# Reading an antibody interface one swap at a time

A tyrosine on a strand, just ahead of a glutamate-rich stretch, is the most distinctive residue of this site. The target was a putative signal transducing protein from an uncultured Draconibacterium species, possibly just one domain of it. Every structure and binding effect described here was computed, and none was measured.

Target: MNRLVKLVSFDSVMDIKFNLLKDMLDEAGIAYISNNENMRAVKPALSMMPSNLLIDVLVYEENLDEALTILKSID

Starting antibody Fv: VH: EVQLVESGGDLVKPGGSLKLSCAASGFTVTRYYMSWVRQTPDKRLEWVATITGRGGRTYYPDSVKGRFTISRDNAKNTLYLQMSSLKSEDSAMYYCARNLRTANGPFDYWGQGTLVTVSA VL: DIVMTQSPSSLTVTAGEKVTMSCTSSQSLLDEEYGYTFLTWYQQKPGQPPKVLIYWASIRFSGVPDRFTGSGSGTDFTLTISSVQAEDLAVYYCQNTFDRPLTFGGGTKLELK

Numbering runs sequentially along each chain. Antibody residues are marked heavy-chain or light-chain, and unmarked residues belong to the target. Each step was built on, and compared with, the best design so far, beginning with an Fv that had no reliable predicted pose.

## Step 1: CDR-H1 and CDR-L3

With heavy-chain R31Q and light-chain R100V, the modelled interface deteriorated. Two positive charges were removed against an acidic target, which may have mattered, but neither design docked convincingly enough to tell.

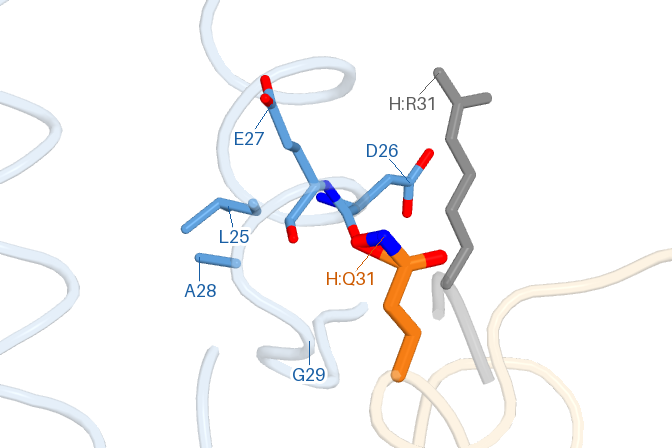
Heavy-chain R31Q near target Asp26 and Glu27, with old side chains gray, new ones orange and target residues blue. Here and below, any dashes link polar atoms that lie close in one sampled model; the text counts only contacts that most of the models share.

## Step 2: CDR-L1 and CDR-L3

Light-chain Y34R and D99A made the modelled interface deteriorate. These swaps added net positive charge, so charge alone was apparently insufficient. The pose remained uncertain, leaving no contacts to interpret.

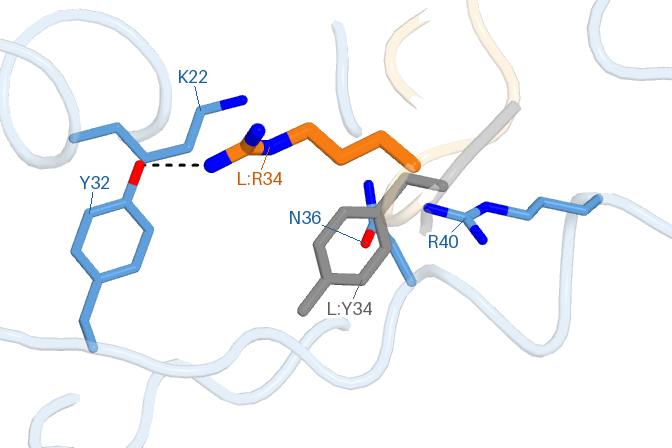
Light-chain Y34R with target Lys22, Tyr32 and Arg40, the old binder overlaid on the new pose.

## Step 3: CDR-H3

Heavy-chain T102I improved the modelled interface and was kept. A pose emerged in which the isoleucine grazed Tyr32, Ile33 and Asn38. Replacing a hydroxyl with hydrocarbon may have suited this partly nonpolar surface, although such light contact explained little.

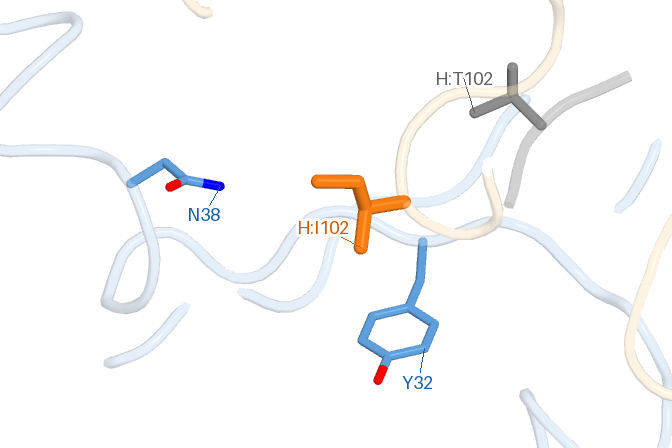
Heavy-chain T102I with target Tyr32 and Asn38, the old binder overlaid on the new pose.

## Step 4: CDR-H2 and CDR-H3

After heavy-chain G55E, A103P and N104S, the modelled interface improved greatly, and all three were carried forward.

In CDR-H3, the alanine had only brushed Tyr60, whereas the proline packed against Leu4, Ala31, Tyr32, Ile33 and Tyr60. Its rigid, nonpolar ring plausibly both filled this patch and steadied the loop. The serine replaced the asparagine's packing on Tyr60 with hydrogen bonds, including one through the backbone. In CDR-H2, the glutamate settled against Glu66 despite their like charges, where glycine had made no lasting contact.

Elsewhere, heavy-chain Tyr33 gained a hydrogen bond to Glu62, and heavy-chain Arg54 traded its bond to Glu27 for a backbone pairing with Ala28. No single swap could claim the credit.

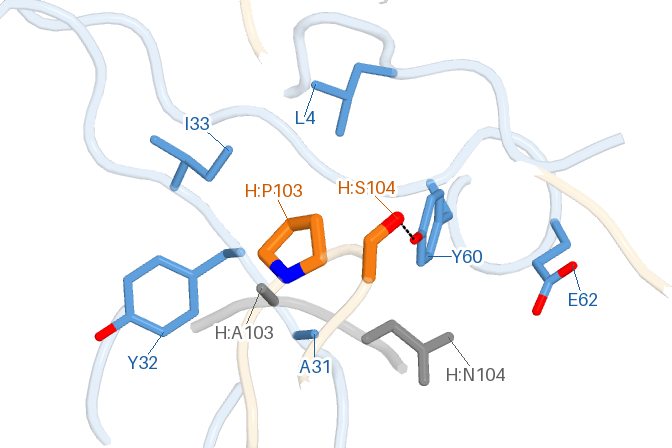
Heavy-chain A103P and N104S with target Leu4, Ala31, Tyr32, Ile33, Tyr60 and Glu62.

## Step 5: CDR-H2

The modelled interface deteriorated sharply with heavy-chain G53N. The glycine had skimmed Ala28 and Gly29. Asparagine packed on Gly29 and hydrogen-bonded to Glu66 and the Ala28 backbone, but heavy-chain Arg54 lost its backbone pairing with Ala28. The added side chain probably displaced a closely fitting loop, at a cost the new bonds did not repay.

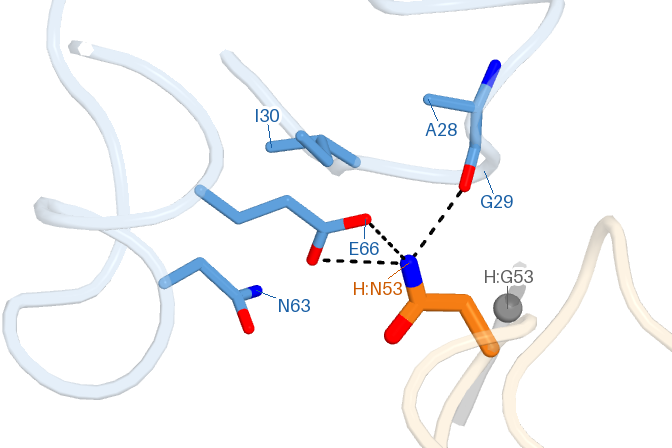
Heavy-chain G53N with target Ala28, Gly29, Ile30, Asn63 and Glu66.

## Step 6: CDR-H3

Heavy-chain R101Y and S104L brought a large deterioration in the modelled interface. The arginine had lain along Asp26, Gly29 and Ala31, forming a salt bridge with Asp26, while tyrosine merely grazed Ala31 and Tyr32. Leucine packed on Tyr60 without the serine's hydrogen bonds. Light-chain Tyr36 also lost Leu4 and Asn35, suggesting that the disturbance spread beyond the loop.

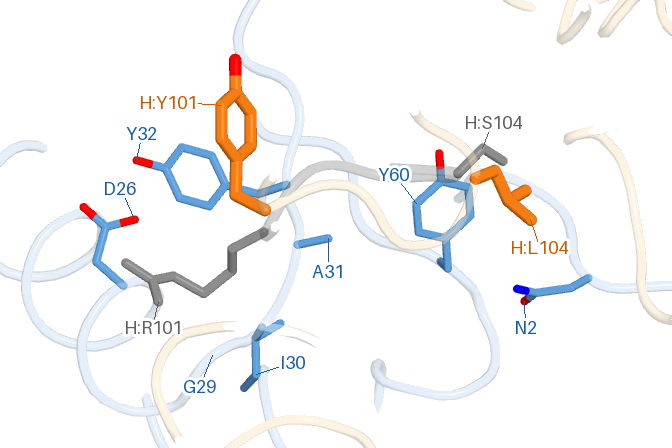
Heavy-chain R101Y and S104L with target Asp26, Gly29, Ala31, Tyr32 and Tyr60.

## Step 7: CDR-H2 and CDR-L1

When heavy-chain R54K was paired with light-chain Y36Q, the modelled interface deteriorated markedly. Lysine preserved the arginine's contacts with Ala28. Glutamine, however, lost the tyrosine's packing on Leu4 and Ile33 and its hydrogen bond to Asn35. The missing ring was the likelier cause, though it was not tested alone.

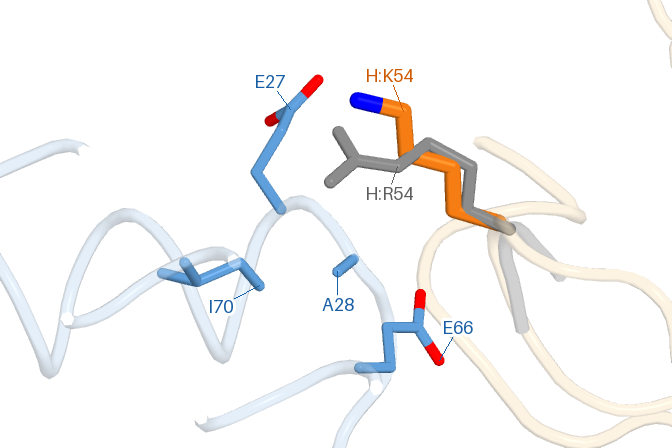
Heavy-chain R54K with target Glu27, Ala28, Glu66 and Ile70.

## Step 8: CDR-H1 and CDR-H3

Heavy-chain Y32K, Y33F and P103R caused the modelled interface to deteriorate severely, and no dependable pose survived. In CDR-H1, the first tyrosine had only brushed Gly29, but the second had hydrogen-bonded to Glu62 and Asn63, which a phenylalanine side chain cannot do. In CDR-H3, a long, charged arginine probably fitted the proline's nonpolar patch poorly.

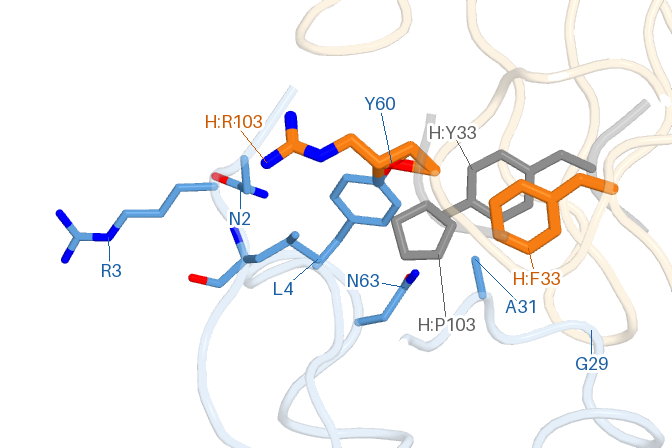
Heavy-chain P103R and Y33F with target Leu4, Ala31, Tyr60 and Asn63.

## Step 9: CDR-H1 and CDR-H2

The modelled interface deteriorated under heavy-chain Y33R and R57S. The new arginine formed a salt bridge with Glu62 in place of the tyrosine's hydrogen bonds to Glu62 and Asn63. The short serine lost the old arginine's bonds to Asn63 and the Glu62 backbone. The salt bridge apparently could not replace that network.

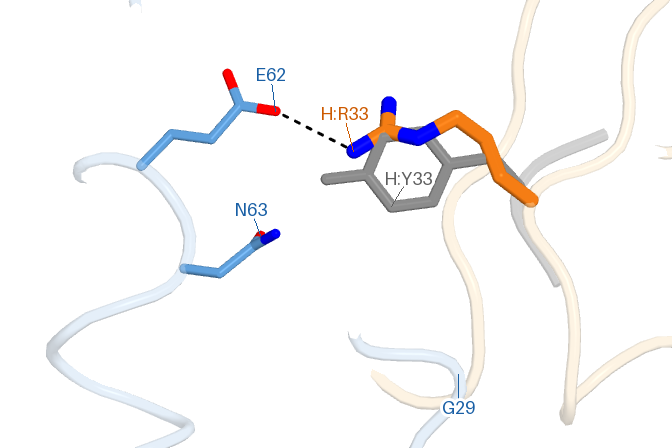
Heavy-chain Y33R with target Gly29, Glu62 and Asn63.

## Step 10: CDR-H3, CDR-L2 and CDR-L3

Combining heavy-chain R101M with light-chain W56Q and R100Y made the modelled interface deteriorate steeply, leaving no trustworthy pose. The heavy-chain arginine had paired with Asp26, the light-chain arginine with Glu62, and the tryptophan had rested on Ile33. Losing both charges and a broad ring probably removed too many anchors at once.

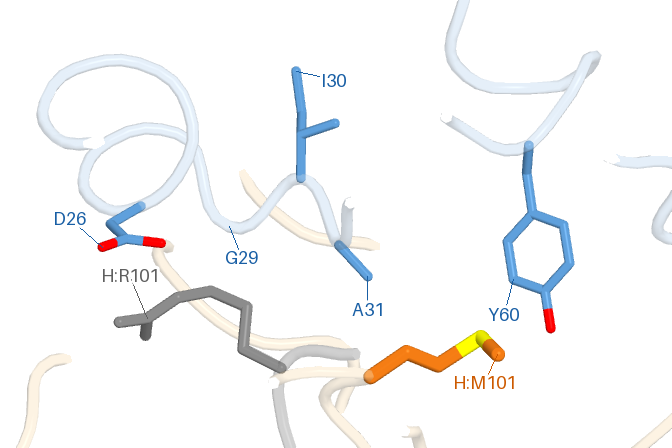
Heavy-chain R101M overlaid on the earlier pose, with target Asp26, Gly29, Ile30, Ala31 and Tyr60.

## Step 11: CDR-H3

With heavy-chain L100K and F107L, the modelled interface improved, and this became the best design so far. Neither position touched the target steadily, before or after. Heavy-chain Arg101 gained packing on Ile30 and light-chain Phe98 on Met1, while heavy-chain Ser104 kept only its backbone bond to Tyr60. The benefit was presumably indirect, perhaps through loop shape or added positive charge.

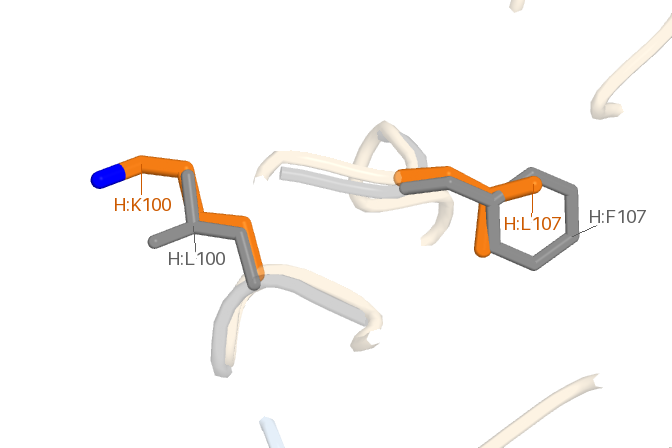
Heavy-chain L100K and F107L, with no target residue close enough to draw.

## Step 12: CDR-H2 and CDR-H3

A large deterioration of the modelled interface followed heavy-chain R54T and P103A. Threonine retained the arginine's contacts with Ala28 and added a hydrogen bond there. Alanine formed a backbone bond with Tyr32 but packed only on Ile33 and Tyr60, covering less than proline had. Heavy-chain Tyr33 and Arg57 also lost their bonds to Glu62, so the antibody may have shifted.

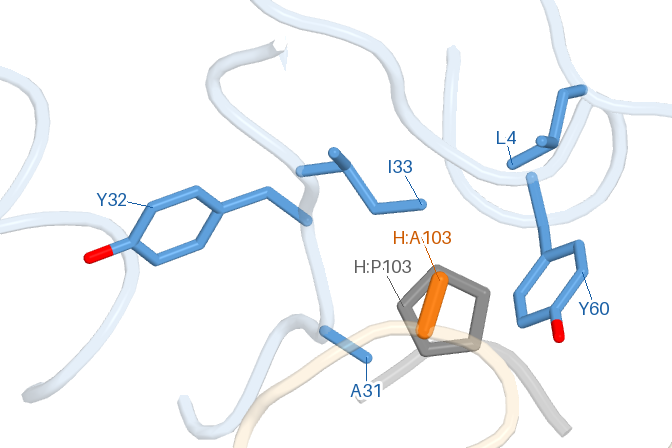
Heavy-chain P103A with target Leu4, Ala31, Tyr32, Ile33 and Tyr60.

## Step 13: CDR-H2

Heavy-chain R54T, this time with E55G, made the modelled interface deteriorate greatly. Threonine added hydrogen bonds to Ala28 and Glu66, while glycine gave up the glutamate's packing on Glu66. Heavy-chain Arg57 lost its bond to Glu62, and heavy-chain Arg101 lifted off Gly29 and Ile30. Any relief of charge repulsion seemed to be outweighed.

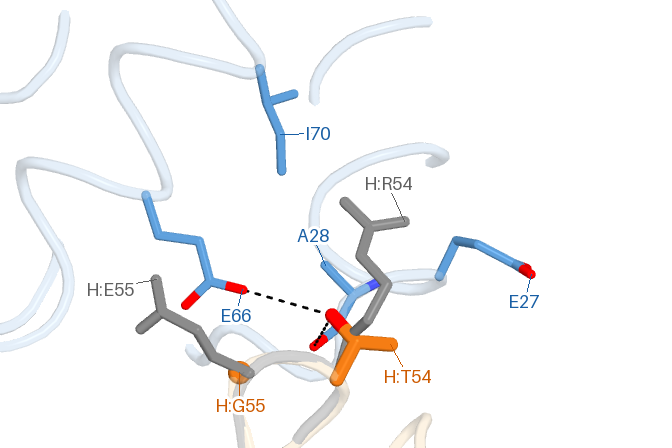
Heavy-chain R54T and E55G with target Glu27, Ala28, Glu66 and Ile70.

## Step 14: CDR-H3

Heavy-chain I102V left the modelled interface essentially unchanged, and isoleucine stayed. Both side chains only brushed Ala31 and Tyr32, so the extra carbon appeared dispensable. Heavy-chain Ser104 regained a hydrogen bond to Tyr60 without evident benefit.

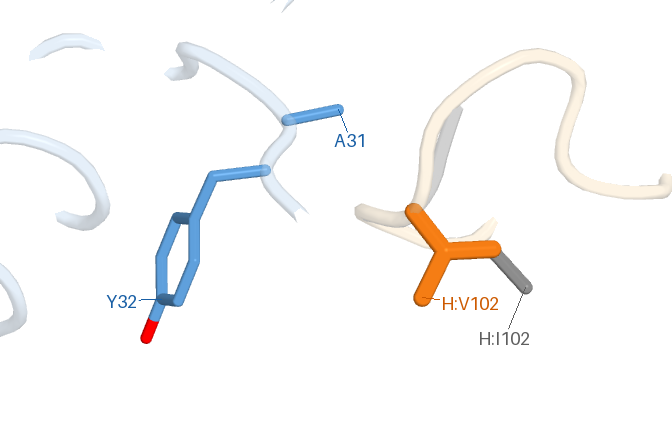
Heavy-chain I102V with target Ala31 and Tyr32.

## Step 15: CDR-H2 and CDR-H3

The modelled interface deteriorated substantially with heavy-chain R54S, R101K and P103I. In CDR-H2, serine held Ala28 and bonded to Glu66. In CDR-H3, isoleucine kept the proline's contacts and added Val59. Lysine still touched Asp26 but lost the salt bridge and the packing along Gly29, Ile30 and Ala31. Arginine's flat guanidinium group may therefore have mattered beyond its charge, although the other swaps could have contributed.

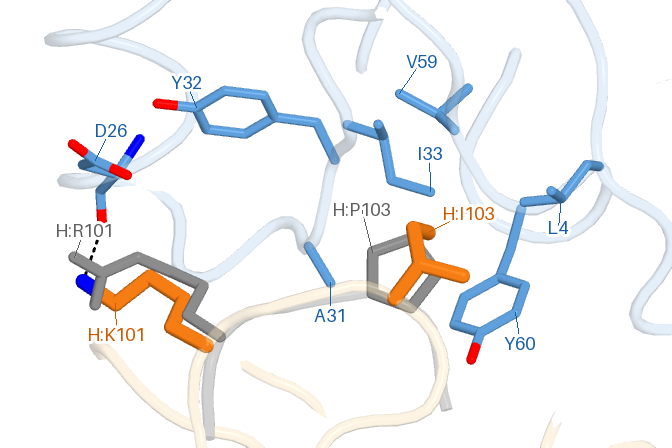
Heavy-chain P103I and R101K with target Leu4, Asp26, Ala31, Ile33, Val59 and Tyr60.

## Step 16: CDR-H3 and CDR-L1

With heavy-chain I102G and light-chain Y36H, the modelled interface deteriorated. Glycine, like isoleucine, made only glancing contact, but neighboring heavy-chain Arg101 lost its salt bridge with Asp26, perhaps because the loop loosened. The smaller histidine just reached Leu4 and lacked the tyrosine's hold on Ile33 and Asn35.

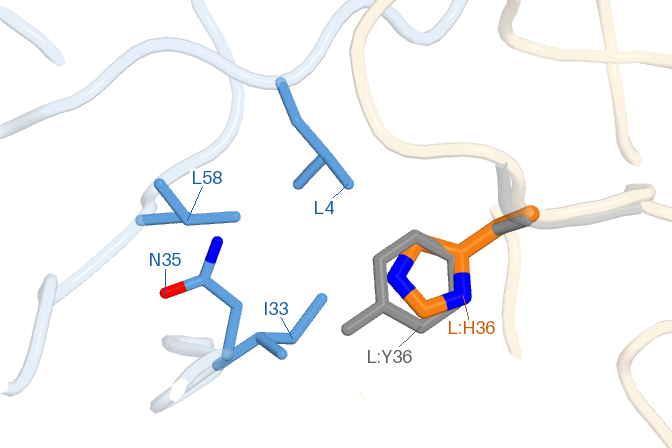
Light-chain Y36H with target Leu4, Ile33, Asn35 and Leu58.

## The resulting design

The best design overall came from step 11 and carried heavy-chain G55E, L100K, T102I, A103P, N104S and F107L. Its modelled interface was greatly improved over the start and was predicted with confidence.

Final Fv: VH: EVQLVESGGDLVKPGGSLKLSCAASGFTVTRYYMSWVRQTPDKRLEWVATITGREGRTYYPDSVKGRFTISRDNAKNTLYLQMSSLKSEDSAMYYCARNKRIPSGPLDYWGQGTLVTVSA VL: DIVMTQSPSSLTVTAGEKVTMSCTSSQSLLDEEYGYTFLTWYQQKPGQPPKVLIYWASIRFSGVPDRFTGSGSGTDFTLTISSVQAEDLAVYYCQNTFDRPLTFGGGTKLELK

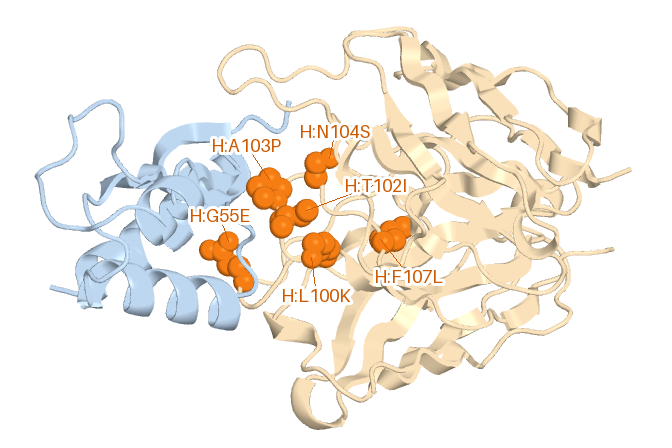
The final complex, with the target pale blue, the binder pale orange and changed side chains as orange spheres.

## What this target wants

The predictions favored nonpolar cover over Leu4, Ile33 and Tyr60. Heavy-chain Pro103 supplied a compact ring, joined on Leu4 and Ile33 by light-chain Tyr34, Tyr36, Phe38 and Trp56. Alongside, heavy-chain position 104 suited a small residue bonding to Tyr60, and position 102 accepted isoleucine or valine.

The acidic residues were best met by arginines: heavy-chain Arg31 at Glu27, Arg101 at Asp26 and Arg57 at Glu66, and light-chain Arg100 at Glu62. Heavy-chain Tyr33 added hydrogen bonds to Glu62 and Asn63. Heavy-chain Gly53 appeared to leave room for the backbone of heavy-chain Arg54 to pair with Ala28.

The predictions argued against enlarging heavy-chain Gly53, shrinking light-chain Tyr36, or replacing heavy-chain Arg54, Arg101 or Pro103, though only the glycine was tested alone. They favored preserving this overall fit above adding a hydrogen bond that disturbed it.